A surface that mixes leucines with glutamates, lysines and amide side chains poses a double problem. A binder has to cover the nonpolar groups while leaving each polar group either a partner or access to water. The site considered here was such a surface, formed by strands, loops and a helix of a DUF2750 domain-containing protein from Pseudomonas.

The target sequence, possibly a single domain of that protein: MNQKKLSGVAALSDTERAEYFVRKVADFEELWGGFENGWLQLEDKDNKKIIPFWPEEIFVQNYINENKVNASPRRIEISHFLEKWIPGMTKDDVKVLIFPIKESQGVLVTPNELADQLKEELEQYE

The starting binder, a nanobody of 114 residues: QVQLVESGGGLVQAEGSLRLSCLVSGDISSVRAMGWYRQAPGKQREFVARIFGDDLLLYADSVRGRFTISKDNSKKTLYLQMGSLQPEDTAVYYCRLTSSDDYWGQGTQVTVSS

The two are predicted to dock like this:
């Protein structure tokens, strides 16, 4: 990974980064979160949990470094995400934040909305 | 440019509370995130809490449930409500504002006695 990749993605809108995310996660069959003694999470004003995800290790590492958060990148396989994470987050009323960066918060979606987008993208490889 | 001034620090007994303020001056139209960091003597500066826009909050695990970040856009002020304070919370607390550049305040001392 290099600085050109970080700069190129930072120039995208939140919606464009979300589209990039879906394509890359479906293509690489993996996504990334931050982890230390639990997965990196945010909250909304009502204290509802929100979990951020990134398409590649370099992006979550950059987020961690710029925010000085005590976490490390951790990979999640797409099949495990769809089979375990999506149902679990849905049950717990947890939302997903797609691809936040330093200056922009990313796209907030429900787990099922993300799952539908990923499944649709994966069908293009059949 | 942008200036940040922290206030509200001081000496408090364990289990006590403090509210920190960070007054922002200058053009904040491009601000995306604001946050609090702290540095204890001999340690690296560490993350405490951050707010993205108006409604996405991030807390360090060590303060979740005890500290609340909030802001008042009309007063250009960021707050950190600190409750259930412990001696380990003793540090200089810094306000940070993220836009195209990073801005930091000068810090305010919080000392928690046992």
């Amino acid at each position: 990974m290099n600085q050109k990749k970080l700069s190129g993605v930072a120039a995208l809108s939140d919606t464009e980064r979300a589209e990039y995310f879906v394509r890359k996660v479906a293509d690489f069959e993996e996504l990334w979160g931050g982890f230390e003694n639990g997965w990196l999470q945010l909250e909304d004003k009502d204290n509802k949990k929100i979990i951020p995800f990134w398409p590649e290790e370099i992006f979550v590492q950059n987020y961690i470094n710029e925010n000085k958060v005590n976490a490390s990148p951790r990979r999640i396989e797409i099949s495990h995400f769809l089979e375990k994470w999506i149902p679990g987050m849905t049950k717990d009323d947890v939302k997903v934040l797609i691809f936040p960066i330093k200056e922009s918060q990313g796209v907030l979606v429900t787990p099922n909305e993300l799952a539908d987008q990923l499944k649709e993208e994966l069908e293009q490889y059949e | 440019q942008v200036q940040l001034v922290e206030s509200g620090g001081g000496l408090v007994q364990a289990e006590g509370s403090l509210r920190l303020s960070c007054l922002v001056s200058g053009d904040i139209s491009s601000v995306r995130a604001m946050g609090w960091y702290r540095q204890a003597p001999g340690k690296q500066r560490e993350f405490v809490a951050r707010i993205f826009g108006d409604d996405l909050l991030l807390y360090a695990d060590s303060v979740r449930g005890r500290f609340t970040i909030s802001k008042d856009n009309s007063k250009k002020t960021l707050y950190l409500q600190m409750g259930s304070l412990q001696p380990e919370d003793t540090a200089v607390y810094y306000c940070r504002l993220t836009s195209s550049d990073d801005y930091w305040g000068q810090g305010t001392q919080v000392t928690v006695s046992s």

All structures and binding effects described here were computed, and none should be taken as a laboratory observation. Residues are numbered sequentially along each chain, without an antibody numbering scheme. Each design was made from the running best, initially the starting nanobody, and compared with it.

The first design carried L58V in CDR2, where the binder's Leu58 rested against the target's Leu40 and Leu42. The substitution was predicted to be very harmful. No reliable bound structure emerged, so the contacts of the valine were unknown. Valine is one carbon shorter than leucine and may have been unable to reach the target's two leucines.

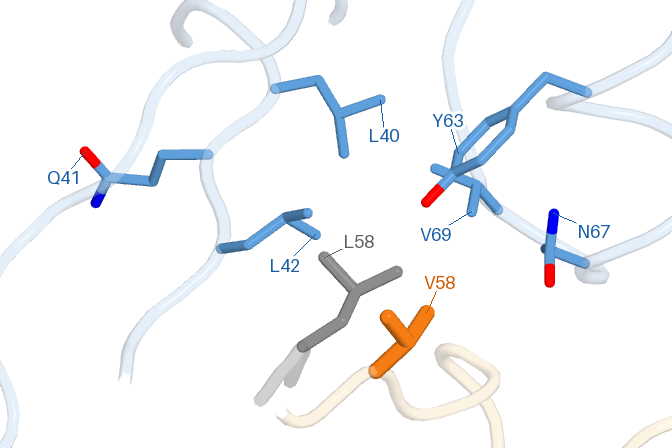
L58V is shown with the old side chain in gray, the new one in orange and target residues, including Leu40 and Leu42, in blue. In every panel, a dashed line is a polar contact in that particular model; the text follows the consensus of the predictions, so the two can differ.

L57V made the same exchange one position earlier. The binder's Leu57 lay against the target's Glu43, and their backbones shared a hydrogen bond. This design was expected to be a weaker binder, and its placement on the target was uncertain. Valine retains the backbone groups needed for that bond, but branching so near the main chain may have disturbed the local fit.

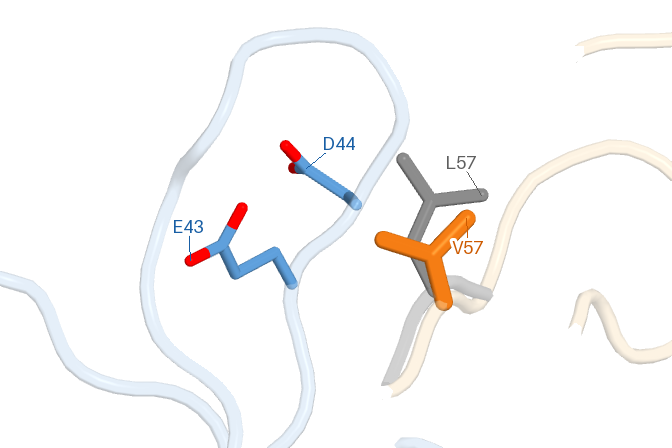
L57V is shown beside the target's Glu43 and Asp44.

In CDR1, V31I enlarged a binder residue that had no consistent contact with the target. The change was predicted to be harmless but brought no gain, and it was not kept. Ile31 found no steady partner either, which probably explained the indifference. Elsewhere, packing was lost between binder Arg32 and target Glu103 and between binder Phe52 and target Leu42, at no evident net cost.

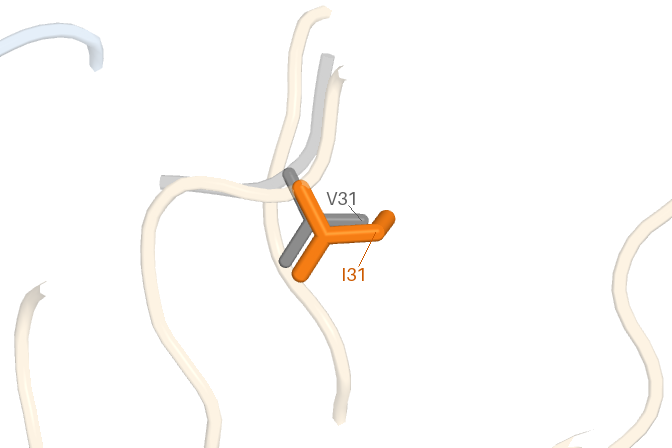
V31I is shown with no target residue near enough to be drawn.

The binder's Arg96, in CDR3, donated a hydrogen bond to the backbone of the target's Glu66. Replacing it through R96Y was predicted to be harmful. The complex could not be modelled with confidence. A rigid tyrosine plausibly failed to reach the carbonyl that flexible arginine had found, and it also removed a positive charge near a glutamate.

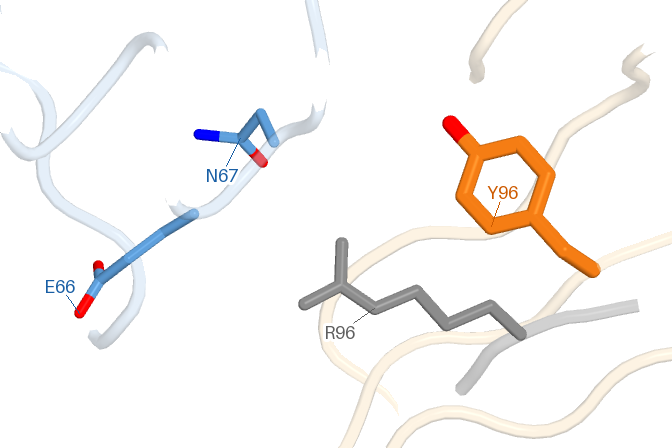
R96Y appears with the target's Glu66 and Asn67.

D55R reversed a charge in CDR2, where the binder's Asp55 leaned on the target's Lys45. The result was expected to be a much weaker binder, with no dependable bound arrangement. Although the aspartate had made no salt bridge, its negative charge probably suited the neighbouring lysine, which an arginine would tend to repel.

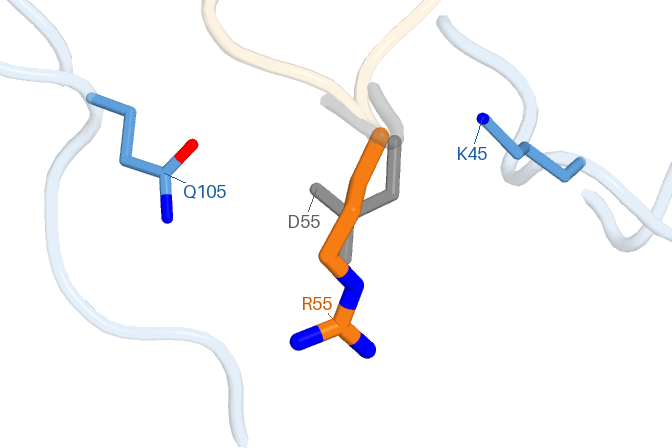
D55R is drawn next to the target's Lys45 and Gln105.

With L57Q, a polar amide replaced the binder leucine that touched the target's Glu43 and paired with its backbone. The prediction was of considerable harm, and the new contacts could not be established. Glutamine can form the same main-chain bond, so the leucine side chain apparently contributed something of its own, perhaps nonpolar packing that held CDR2 in shape.

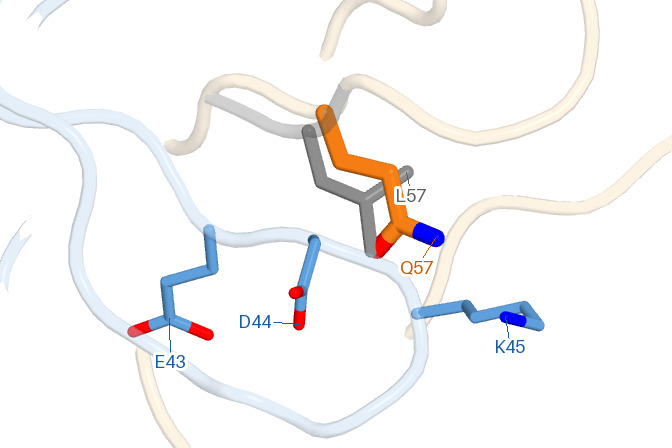
L57Q is shown alongside the target's Glu43, Asp44 and Lys45.

S99T added a methyl group to the binder's Ser99, a CDR3 residue that only grazed the target's Lys102. This design was expected to be a much stronger binder and became the running best. Thr99 still only grazed that lysine. Meanwhile, binder Arg50 stopped packing against target Asn67, and binder Asp102 came near the similarly charged target Glu66. These contacts did not explain the gain. One possibility was that the branched threonine restricted CDR3 to a useful conformation.

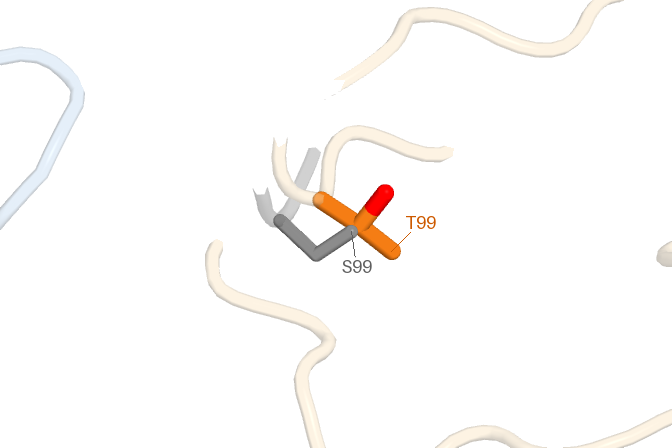
S99T appears without target residues, none being close enough to draw.

On the background that now included Thr99, D55T put a small neutral side chain in place of the binder's Asp55, which here brushed the target's Glu43, Asp44, Lys45 and Gln105. It was predicted to be strongly harmful and gave no trustworthy structure of the complex. Since threonine brings neither positive charge nor much bulk, the loss of aspartate itself seemed to matter.

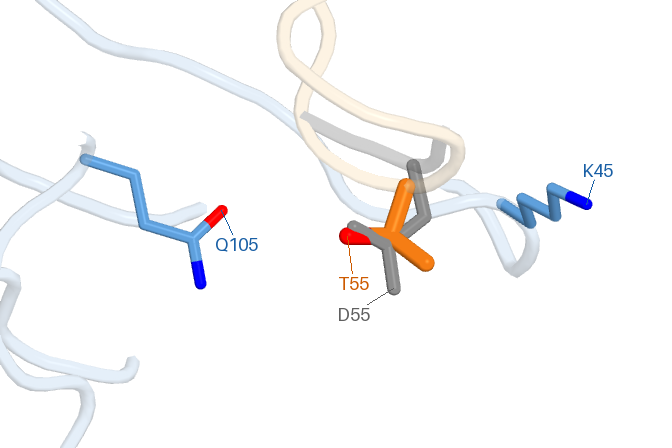
D55T is shown near the target's Lys45 and Gln105.

T98Y introduced an aromatic ring in CDR3, where the binder's Thr98 sat against the target's Lys102. A weaker binder was expected. Tyr98 made only glancing contact with target Asn67 and Lys102, and binder Arg32 lost its packing and hydrogen bond with target Glu103. Binder Phe52 shifted from target Leu42 to Glu103 and Ser104, while binder Arg50 gained a hydrogen bond to target Tyr63. The ring seemed too large for the position, forcing a rearrangement that cost more than it returned.

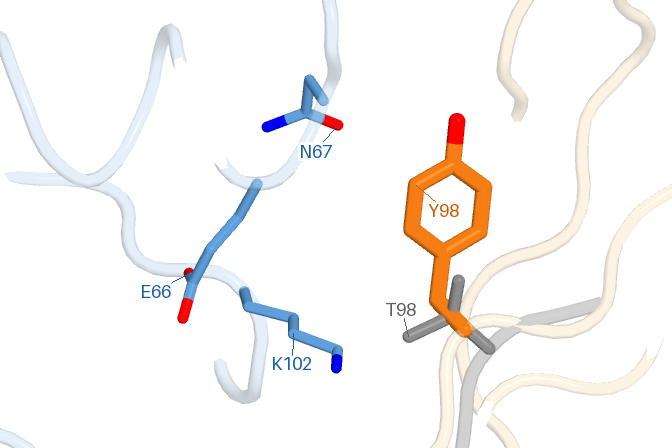
T98Y is drawn among the target's Glu66, Asn67 and Lys102.

D55L exchanged the binder's Asp55, with its light contacts around the target's Lys45 and Gln105, for a nonpolar residue of similar shape. This was predicted to be very harmful, and the binding geometry was left unresolved. Positive, polar and nonpolar replacements had all fared badly, suggesting a need for the carboxylate, either for its charge or for its ability to stabilize a turn.

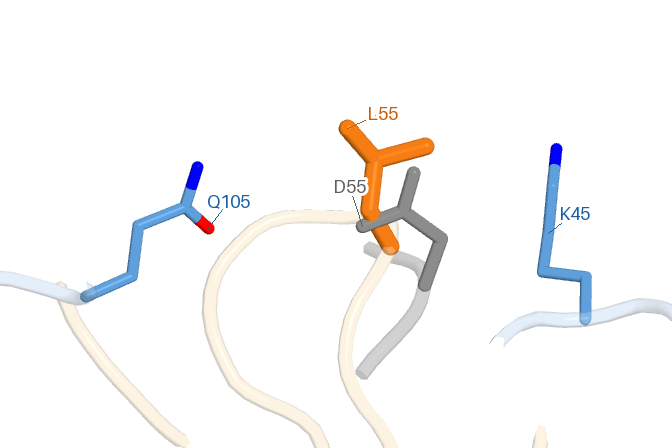
D55L appears beside the target's Lys45 and Gln105.

L57D placed a carboxylate on the binder residue whose backbone bonded to that of the target's Glu43. The design was expected to bind far more weakly and could not be positioned reliably. Repulsion from the target's Glu43 and Asp44 may have added to the cost, but neutral glutamine had also done poorly, so losing leucine was the more general explanation.

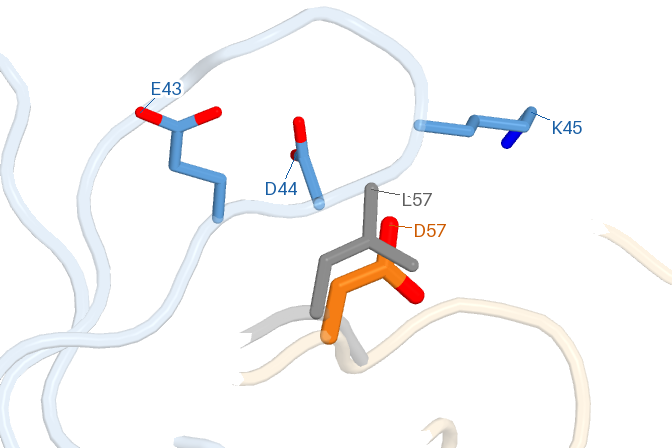
L57D is shown with the target's Glu43, Asp44 and Lys45.

Next door in CDR2, L56Y enlarged the binder's Leu56, which packed against the target's Leu97 and Gln105. The substitution was predicted to be helpful and joined S99T in the running best. Tyr56 kept both contacts and also reached the target's Ile50. Its ring probably covered more of the nonpolar strand surface, with a hydroxyl that could tolerate the polar surroundings.

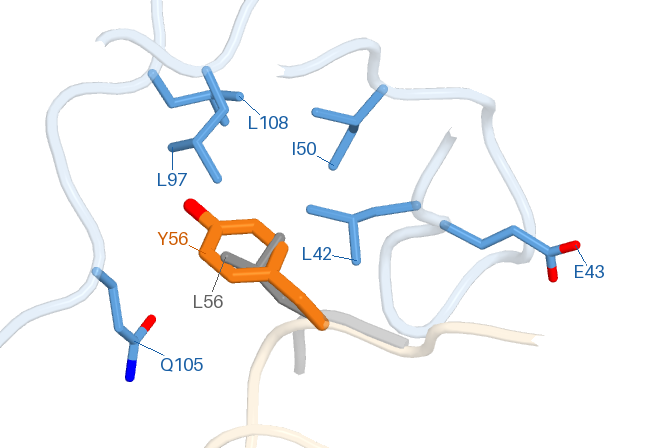
L56Y is drawn among target residues including Ile50, Leu97, Gln105 and Leu108.

Y56G then removed the binder side chain that spanned the target's Ile50, Leu97 and Gln105. A much weaker binder was predicted, and no convincing complex was obtained. Glycine would leave that patch uncovered and make the CDR2 backbone more flexible, and either effect could have contributed.

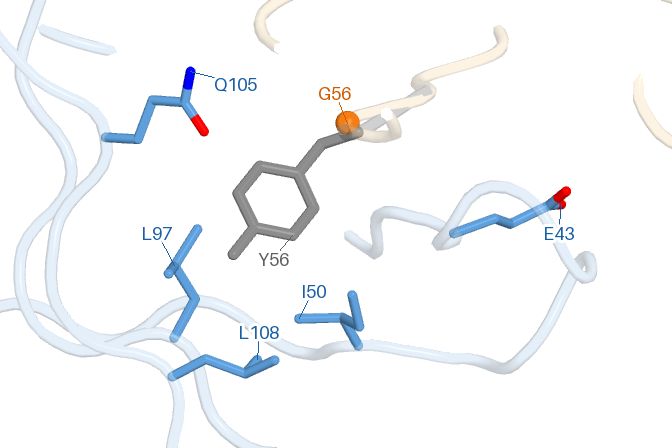
Y56G is laid onto the earlier design's pose, near the target's Ile50, Leu97 and Gln105.

L57P put proline at the binder position that shared a main-chain hydrogen bond with the target's Glu43. The change was predicted to be severely harmful, and its contacts remained undetermined. Proline lacks an amide hydrogen and constrains the backbone, so it probably interfered with this pairing in addition to removing the leucine side chain.

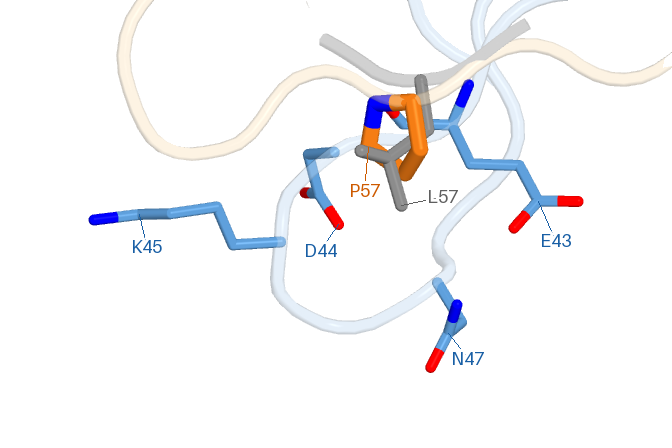
L57P is superimposed on the earlier design's pose, with the target's Glu43, Asp44, Lys45 and Asn47.

In the running best, the binder's Leu58 touched the target's Leu40, Leu42 and Asn67. L58Y, which gave it an aromatic side chain, was predicted to do substantial harm. The tyrosine could not be placed with any certainty. Taken with the valine result, this suggested a space closely matched to leucine, which a shorter residue underfilled and a larger one crowded.

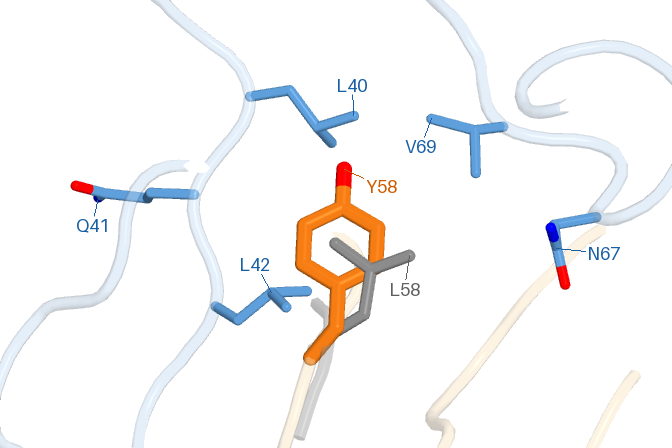
L58Y is shown among the target's Leu40, Gln41, Leu42, Asn67 and Val69.

L57N replaced the binder's Leu57, still paired through its backbone with the target's Glu43, by a neutral polar residue of similar outline. The design was expected to be a far weaker binder and had no well-defined position on the target. Similar shape was apparently insufficient. Valine had been the least damaging replacement here, consistent with a preference for an aliphatic side chain on an ordinary backbone.

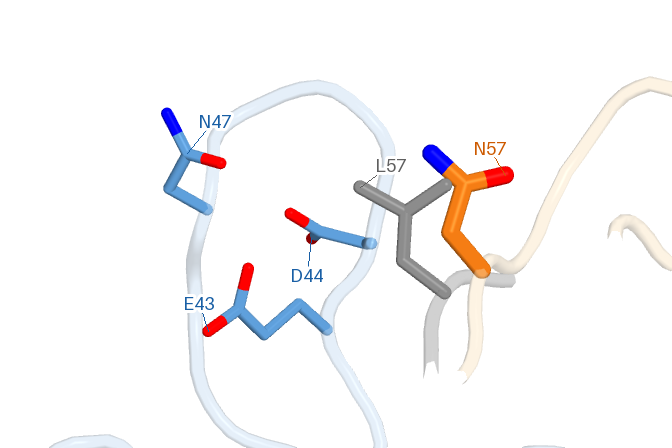
L57N appears next to the target's Glu43, Asp44 and Asn47.

Y56N put a short amide where the binder's Tyr56 covered the target's Ile50, Leu97 and Gln105. It was predicted to be highly harmful. Asn56 merely skimmed target Leu42, Glu43, Leu97 and Gln105, and binder Phe52 came away from target Leu42. The binder gained a hydrogen bond from Arg50 to target Tyr63, along with packing of Asp55 against target Lys45 and of Leu57 against target Glu43. These additions apparently could not replace the nonpolar surface that the ring had buried.

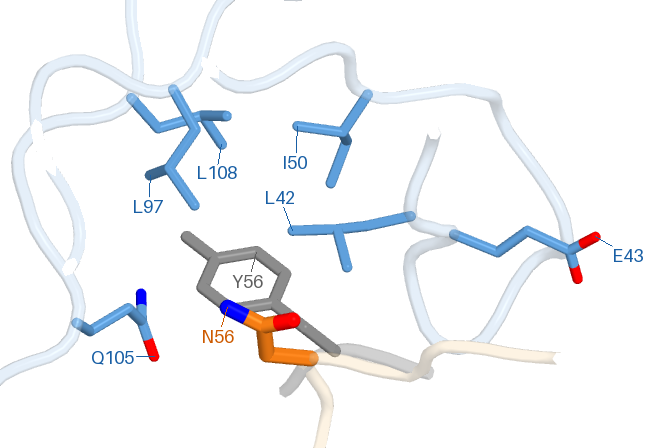
Y56N is drawn with target residues including Leu42, Ile50, Leu97 and Gln105.

In CDR3, S100W installed a large indole on a binder residue that made only slight contact with the target's Lys102. The expectation was a much weaker binder. Trp100 had the same marginal contact, so the interface offered no clear explanation. The added bulk may have altered the loop without finding a surface to cover.

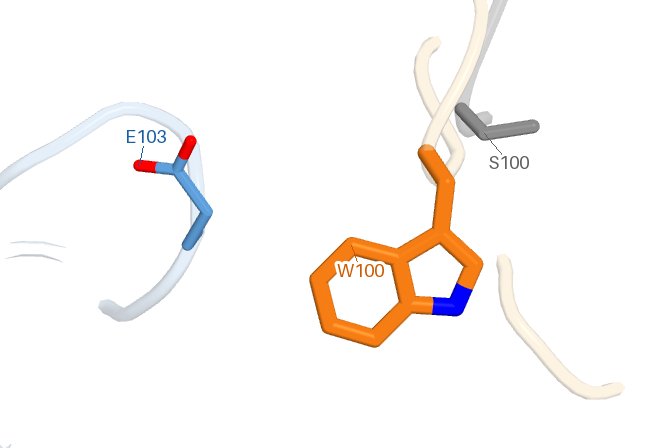
S100W is shown with the target's Glu103.

R32Y exchanged a positive charge for an aromatic ring in CDR1, where the binder's Arg32 lay against the target's Glu103. This substitution was predicted to be helpful and was carried into the running best. Tyr32 packed against both Lys102 and Glu103 of the target. Elsewhere, binder Asp102 was no longer close to target Glu66, while binder Arg96 came to rest against target Lys68 despite their like charges. The ring probably suited the methylene groups of the target's lysine and glutamate, without bringing another positive charge near Lys102.

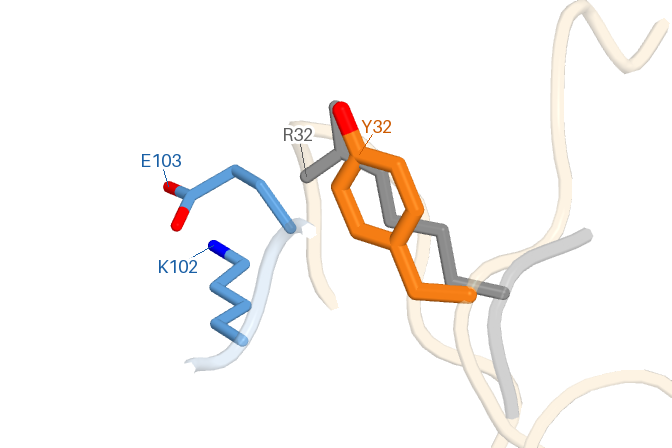
R32Y appears beside the target's Lys102 and Glu103.

The best design overall was R32Y+L56Y+S99T. It was expected to be a much stronger binder than the starting nanobody, and its interface was modelled with confidence.

Its sequence: QVQLVESGGGLVQAEGSLRLSCLVSGDISSVYAMGWYRQAPGKQREFVARIFGDDYLLYADSVRGRFTISKDNSKKTLYLQMGSLQPEDTAVYYCRLTTSDDYWGQGTQVTVSS

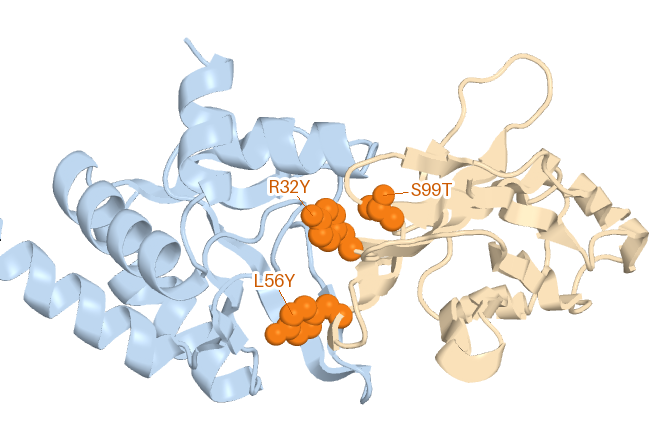
The whole final complex is shown with the target in pale blue, the binder in pale orange and the side chains that differ from the start as orange spheres.

For this target, the predictions favored a binder anchored through CDR2. Binder position 56 did best with a large side chain, tyrosine, over the target's Ile50, Leu97 and Gln105. Position 58 called for leucine against the target's Leu40 and Leu42. Position 57 also called for leucine, with its backbone bonded to the target's Glu43, and position 55 for aspartate despite its light contacts. Near the target's Lys102 and Glu103, the preferred binder residues were an aromatic Tyr32 and the small Thr98, Thr99 and Ser100, the last using its backbone to hydrogen-bond to that lysine. The binder's Arg96 met the target's Glu66 with both a salt bridge and a hydrogen bond to its backbone.

Other binder residues supported the modelled interface but were never varied, so their preferences remained unknown. Tyr37, Phe47 and Trp104 covered the target's Asn67 to Val69, Arg50 engaged its Glu66 and Asn67, Phe52 touched its Leu42, Asn67 and Gln105, and Tyr59 and Arg64 met its Glu43. The predictions argued against replacing the binder's Asp55 or Leu57, resizing Leu58, putting a small residue at position 56, or placing bulky aromatic rings at positions 96, 98 and 100.